Mutating a helical minibinder against a bacterial peroxiredoxin

The starting design was a 63-residue minibinder whose three helices and extended N-terminal segment lay against a thioredoxin-dependent peroxiredoxin from an Acholeplasmataceae bacterium. All structures and outcomes described here came from computational prediction, and none was measured in the laboratory.

Target sequence: MLKIGDKVQDFKLFDYSGNIHTLSEYLGKKIVIYFYPKDNTPGCTRQACDFRDNFHEIKRLNVVLFGISADGAKSHERFSNKFNLPFTLLSDEDNKVATYFGAYGDKKVFGKKTVGIIRSTYIIDEKGIIEQIWHPANASKNVLEVVNYLNK

Starting binder sequence: EVEYNLDDPDQREDEVEEIALALVSQGFTLAEIRREFRRHARGPDLEREFMRFARAQLRALAQ

The binder's V2 and Y4 formed backbone hydrogen bonds along the target's K108 to F110 stretch, while binder residues L6, I19, E36 and H40 gathered around the target's F110. Helix 1 crossed the site, with D14 hydrogen bonded to the target's S140 and E18 in a salt bridge with its R119. Helix 3 rested on the target loop carrying K38, T41 and P42. Each mutant was made from the best design so far and compared with it.

F53D, in helix 3, left predicted affinity about the same. The phenylalanine had rested on the target's P42, which the aspartate only grazed. Elsewhere, the binder's E17 gained contact with the target's G43 and a salt bridge to its R119, perhaps offsetting the lost packing. The starting design was retained.

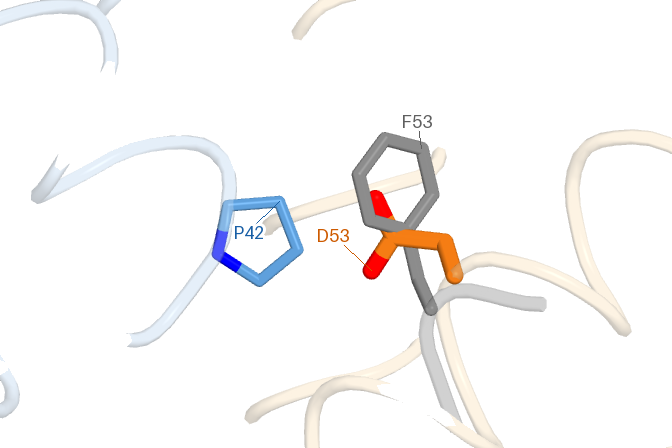
F53D beside the target's P42, with the old side chain in gray, the new one in orange and target residues in blue. Throughout, dashed lines are the polar contacts of just the one model drawn; the discussion ignores those that don't recur across predictions.

S25R, in helix 1, was predicted to weaken binding greatly. The serine had made no lasting contact with the target, and the mutant could not be placed with confidence. No lost contact explained this, although a long, positive side chain may have been unwelcome near a site rich in lysine.

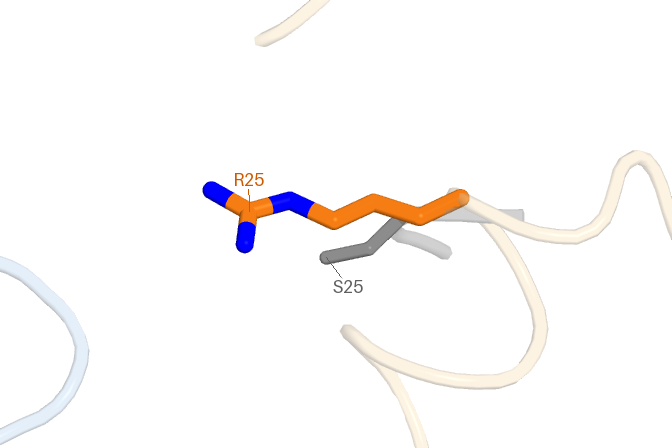
S25R, with no target residue near enough to be drawn.

F37Q, in helix 2, brought a large predicted loss. The phenylalanine had only brushed the target's F110, yet without it no reliable binding arrangement emerged. The ring may have served mainly to hold the binder's helices together, a role poorly suited to polar glutamine.

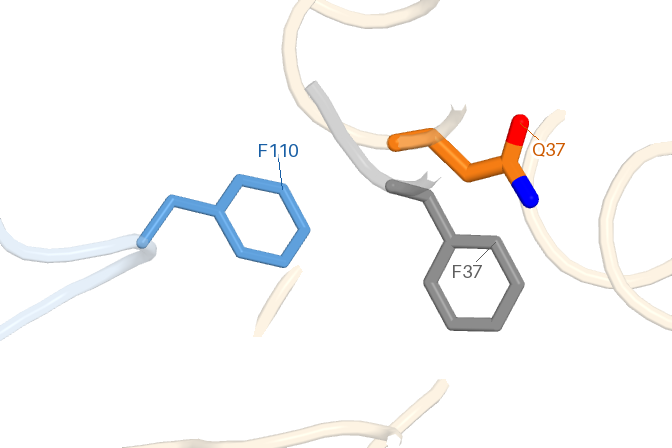
F37Q and the target's F110.

I19V/A60Q, in helices 1 and 3, was predicted to be harmful. The smaller valine still lay against the target's V109 and F110. Alanine 60 had lightly touched the target's K38, D39 and T41, whereas glutamine grazed only K38. Despite some new packing on the target's K107 and V109, the binder's A56 and Q57 lost contact with the target's P42 and T41, and its Q26 lost a hydrogen bond to the target's T114. Helix 3 may have shifted, though either mutation could have been responsible.

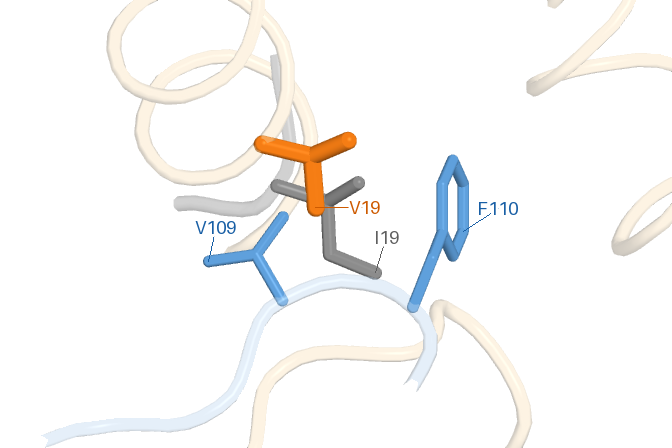
I19V with the target's V109 and F110.

With V2A/Y4R, in the N-terminal segment, predicted affinity decreased sharply. The valine had nestled against the target's K107, I118 and P136, and both positions had formed backbone hydrogen bonds to the target. The mutant had no dependable placement. Alanine offered less nonpolar surface and arginine added positive charge near target lysines, so either could have unsettled the backbone pairing.

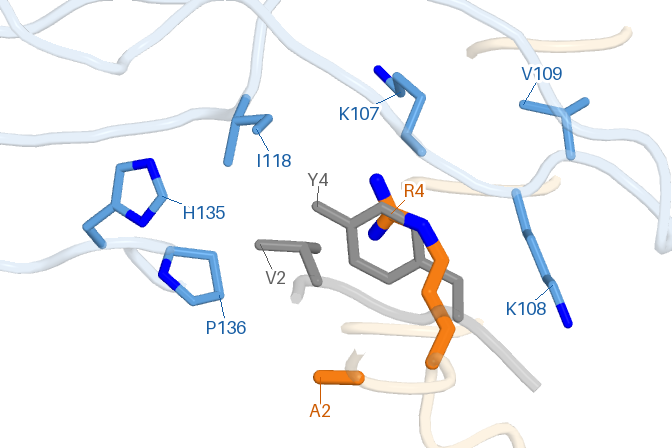
Y4R and V2A among the target's K107, K108, V109, I118, H135 and P136.

E3W/E36F, in the N-terminal segment and helix 2, was also predicted to weaken binding severely. The binder's E3 had lain along the target's K108 and hydrogen bonded to its G111 backbone, while E36 had touched the target's F110. The mutant's position was uncertain. Exchanging both acids for bulky rings plausibly cost attraction to this basic surface, crowded it, or both.

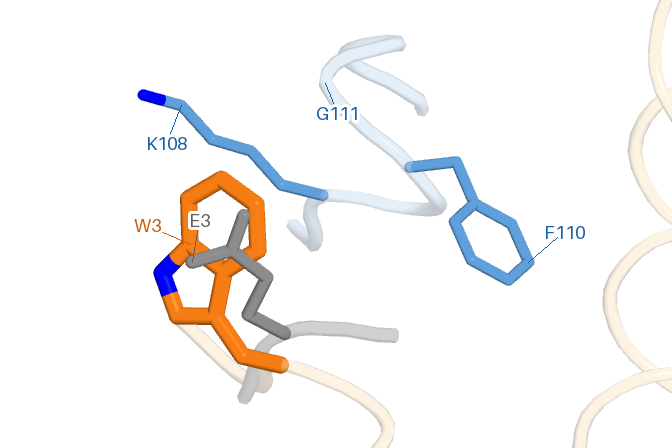
E3W near the target's K108, F110 and G111.

F28E/Q57S, in the loop after helix 1 and in helix 3, was predicted to strengthen binding. Neither residue at position 28 kept a steady contact with the target. The glutamine had pressed on the target's T41, whereas serine only skimmed T41 and P42, and the binder's L21 now reached T41. The smaller side chain may have let the helices settle, or the added negative charge may have suited the target. Both mutations were carried forward in the new best design so far.

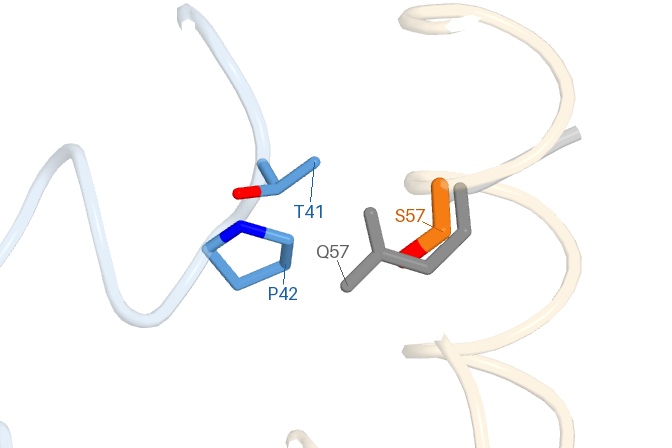
Q57S beside the target's T41 and P42.

For I19A/F53M, the result was a large predicted loss. Alanine still touched the target's V109 and F110, and methionine still met its P42. However, the binder's E3 and Y4 lost their hydrogen bonds to the target's G111 and F110, and V2 gained a backbone bond to the target's D106. This suggested that the N-terminal segment had moved, possibly because alanine supported the F110 loop less well than isoleucine.

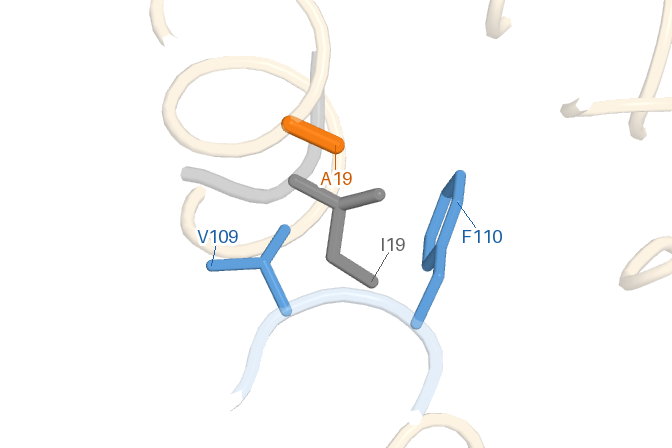
I19A with the target's V109 and F110.

L6A/E18A, in the N-terminal segment and helix 1, was predicted to be very harmful. It removed a leucine that lay against the target's F110 and the glutamate paired with its R119, and no trustworthy complex was obtained. Alanine has neither the reach of the former nor the charge of the latter, but their separate costs could not be distinguished.

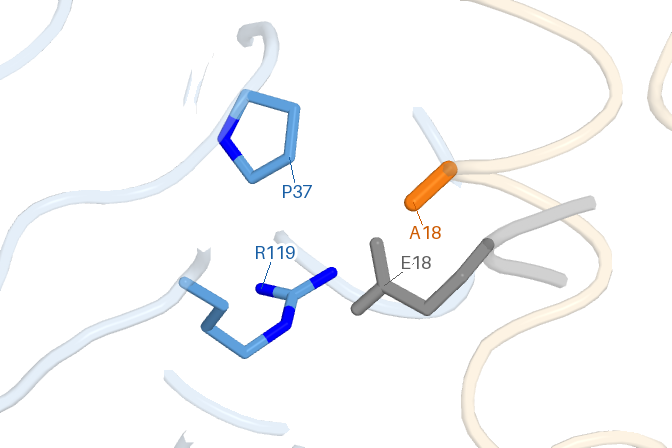
E18A near the target's P37 and R119.

Predicted affinity fell steeply with H40L/L61H, in helices 2 and 3. The original histidine had contacted the target's F110 and the leucine its K38, whereas the mutant found no well-defined position. Leucine lacks a flat ring to set against phenylalanine, and histidine is a more polar partner for the hydrocarbon stem of lysine. Either difference may have mattered.

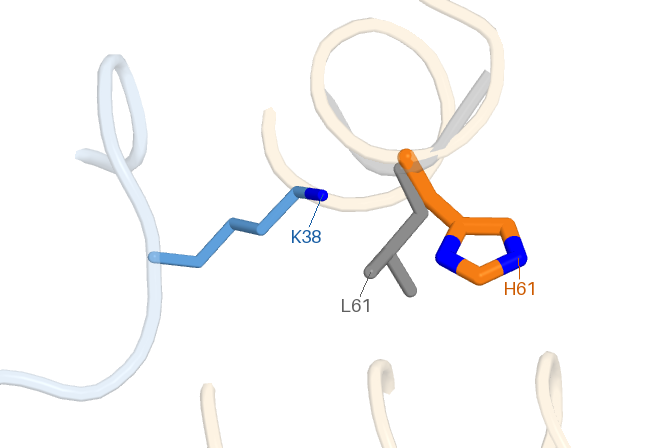
L61H beside the target's K38.

E17H/A22R, both in helix 1, was predicted to weaken binding substantially. The glutamate had only grazed the target's T41, P42 and G43, and the alanine its K107 and V109. The mutant could not be positioned reliably. With so little contact to lose, likelier causes were crowding by the new side chains or a more positive charge facing a basic surface.

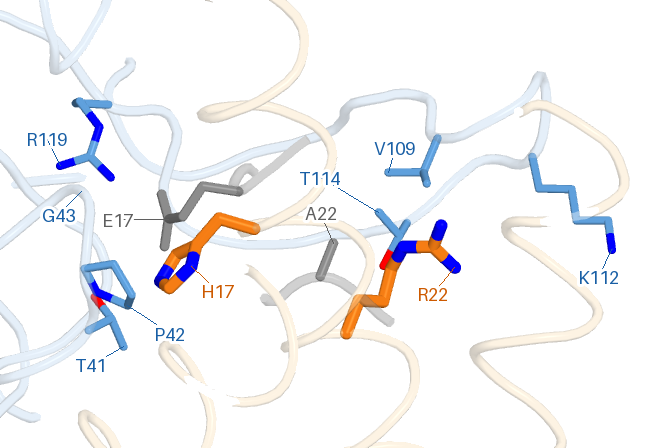
E17H and A22R laid onto the earlier design's pose, with the target's T41, P42, G43, V109, K112, T114 and R119.

E17Q/I19L produced a large predicted loss. Glutamine made firmer contact with the target's P42 than glutamate had, but leucine met the target's V109 and K112 in place of V109 and F110. As in I19A/F53M, the binder's E3 and Y4 lost their hydrogen bonds to the target's G111 and F110. The recurrence suggested that isoleucine's particular shape helped seat this loop, although position 19 was never changed alone.

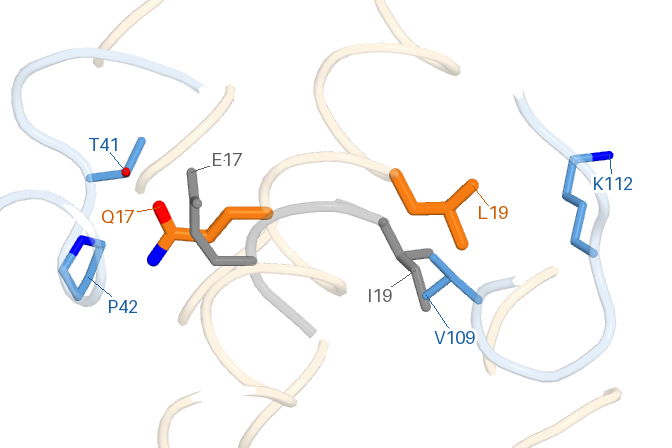
E17Q and I19L with the target's T41, P42, V109 and K112, the old binder laid onto the new pose.

E3R/L21G was predicted to be highly harmful. Where glutamate had lain on the target's K108 and bonded to its G111 backbone, arginine set a positive charge beside that lysine. Glycine gave up the leucine's contacts with the target's P37 and T41, and it also tends to destabilize helices. Repulsion and lost packing were both plausible causes.

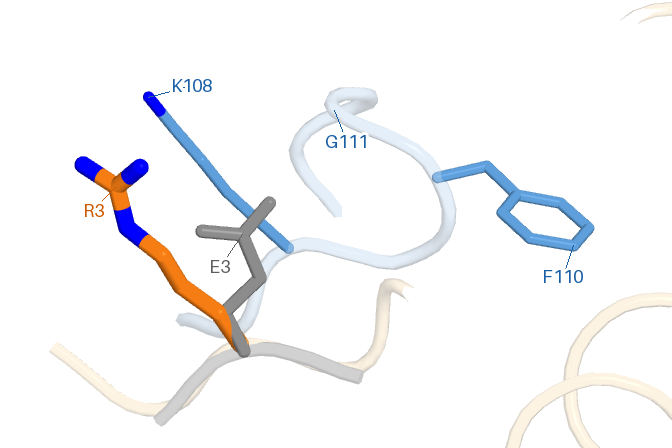
E3R near the target's K108, F110 and G111.

With E17S/Q26M, both in helix 1, predicted affinity increased. Serine formed a hydrogen bond to the backbone of the target's G43, which glutamate had only brushed. Methionine exchanged the glutamine's hydrogen bond to the target's T114 for packing on the same residue. The binder's A22 and L23 gained contacts with the target's V109 and F110, respectively, and the previously introduced E28 formed a salt bridge with the target's K112, although E3 lost its bond to the target's G111. Helix 1 appeared to fit more closely, and the pair was carried forward as the best design so far.

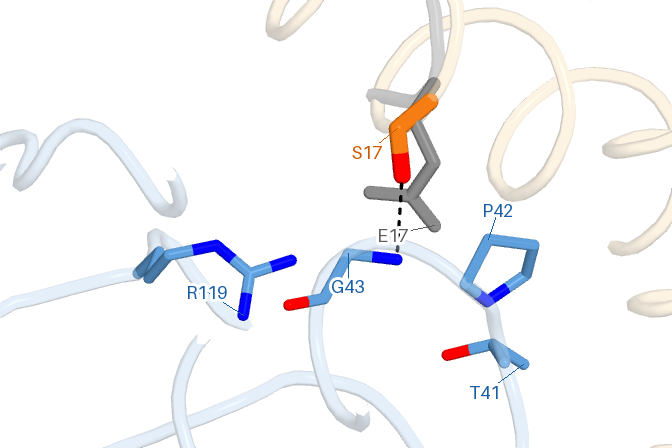
E17S with the target's T41, P42, G43 and R119.

Y4Q/L21M was predicted to weaken binding greatly. The tyrosine's backbone had paired with the target's K108 and F110, and the leucine had rested on its P37, K38 and T41. No convincing placement remained. Glutamine can make the same backbone bonds, so the missing ring, or methionine's different shape and greater flexibility, may have been the cause.

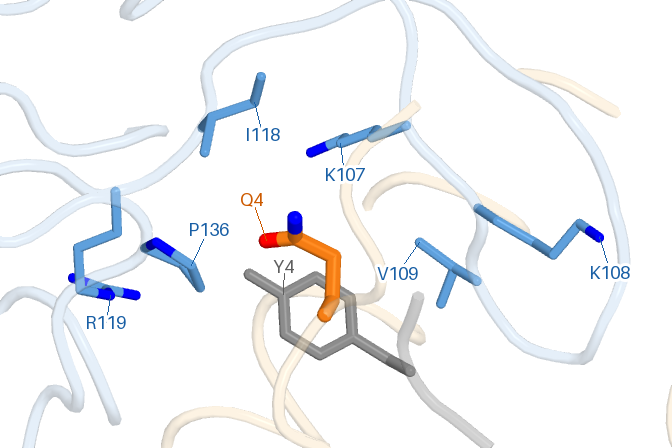
Y4Q among the target's K107, K108, V109, I118, R119 and P136.

F53N was predicted to be helpful and was kept. Asparagine contacted the target's P42 as phenylalanine had, while the binder's S17 lost its hydrogen bond to the target's G43, so the contacts did not explain the gain. A small, neutral residue may have suited this spot by keeping the proline contact that aspartate had largely lost, although aspartate was tried in a different background.

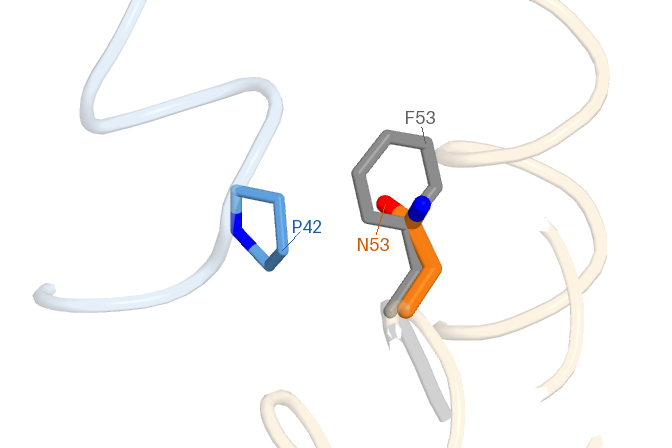
F53N beside the target's P42.

The best design overall carried E17S/Q26M/F28E/F53N/Q57S. It had a confidently modelled interface and was predicted to bind far better than the starting design.

Final binder sequence: EVEYNLDDPDQREDEVSEIALALVSMGETLAEIRREFRRHARGPDLEREFMRNARASLRALAQ

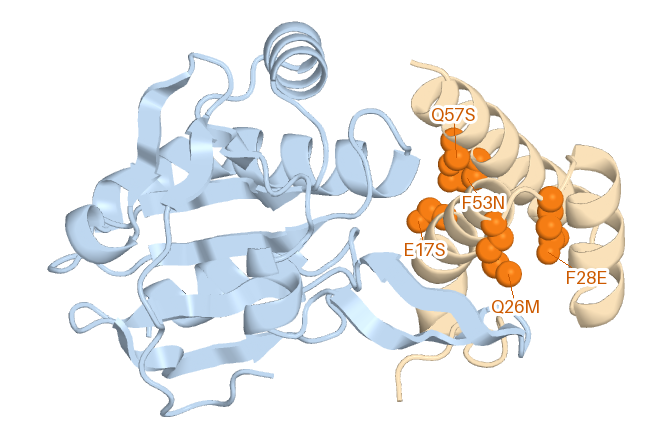
The whole final complex, with the target in pale blue, the binder in pale orange and side chains that differ from the start as orange spheres.

Taken together, the predictions favored a binder that paired its N-terminal backbone with the target's K108 and F110, retaining V2 and Y4, and enclosed the target's V109 and F110 with L6, I19, A22, L23 and H40. Acidic binder residues complemented the surrounding positive charges: E1 met the target's K108, E13 its R46, E18 its R119, and E28 and E36 its K112. The binder's Q11 and D14 supplied hydrogen bonds to the target's N138 to S140 loop. Nonpolar M26 suited the target's T114, and L21 and L61 covered its P37, K38 and T41, while small polar residues were favored at binder positions 17, 53 and 57, near the target's P42.

The predictions argued against arginine at binder positions 3, 4, 22 and 25, against exchanging interface acids for bulky rings, and against replacing I19, L21 or F37. Most of these inferences rested on paired mutations, and only S25R and F37Q isolated a predicted loss. Both showed that a residue with little or no target contact could still matter greatly to predicted binding.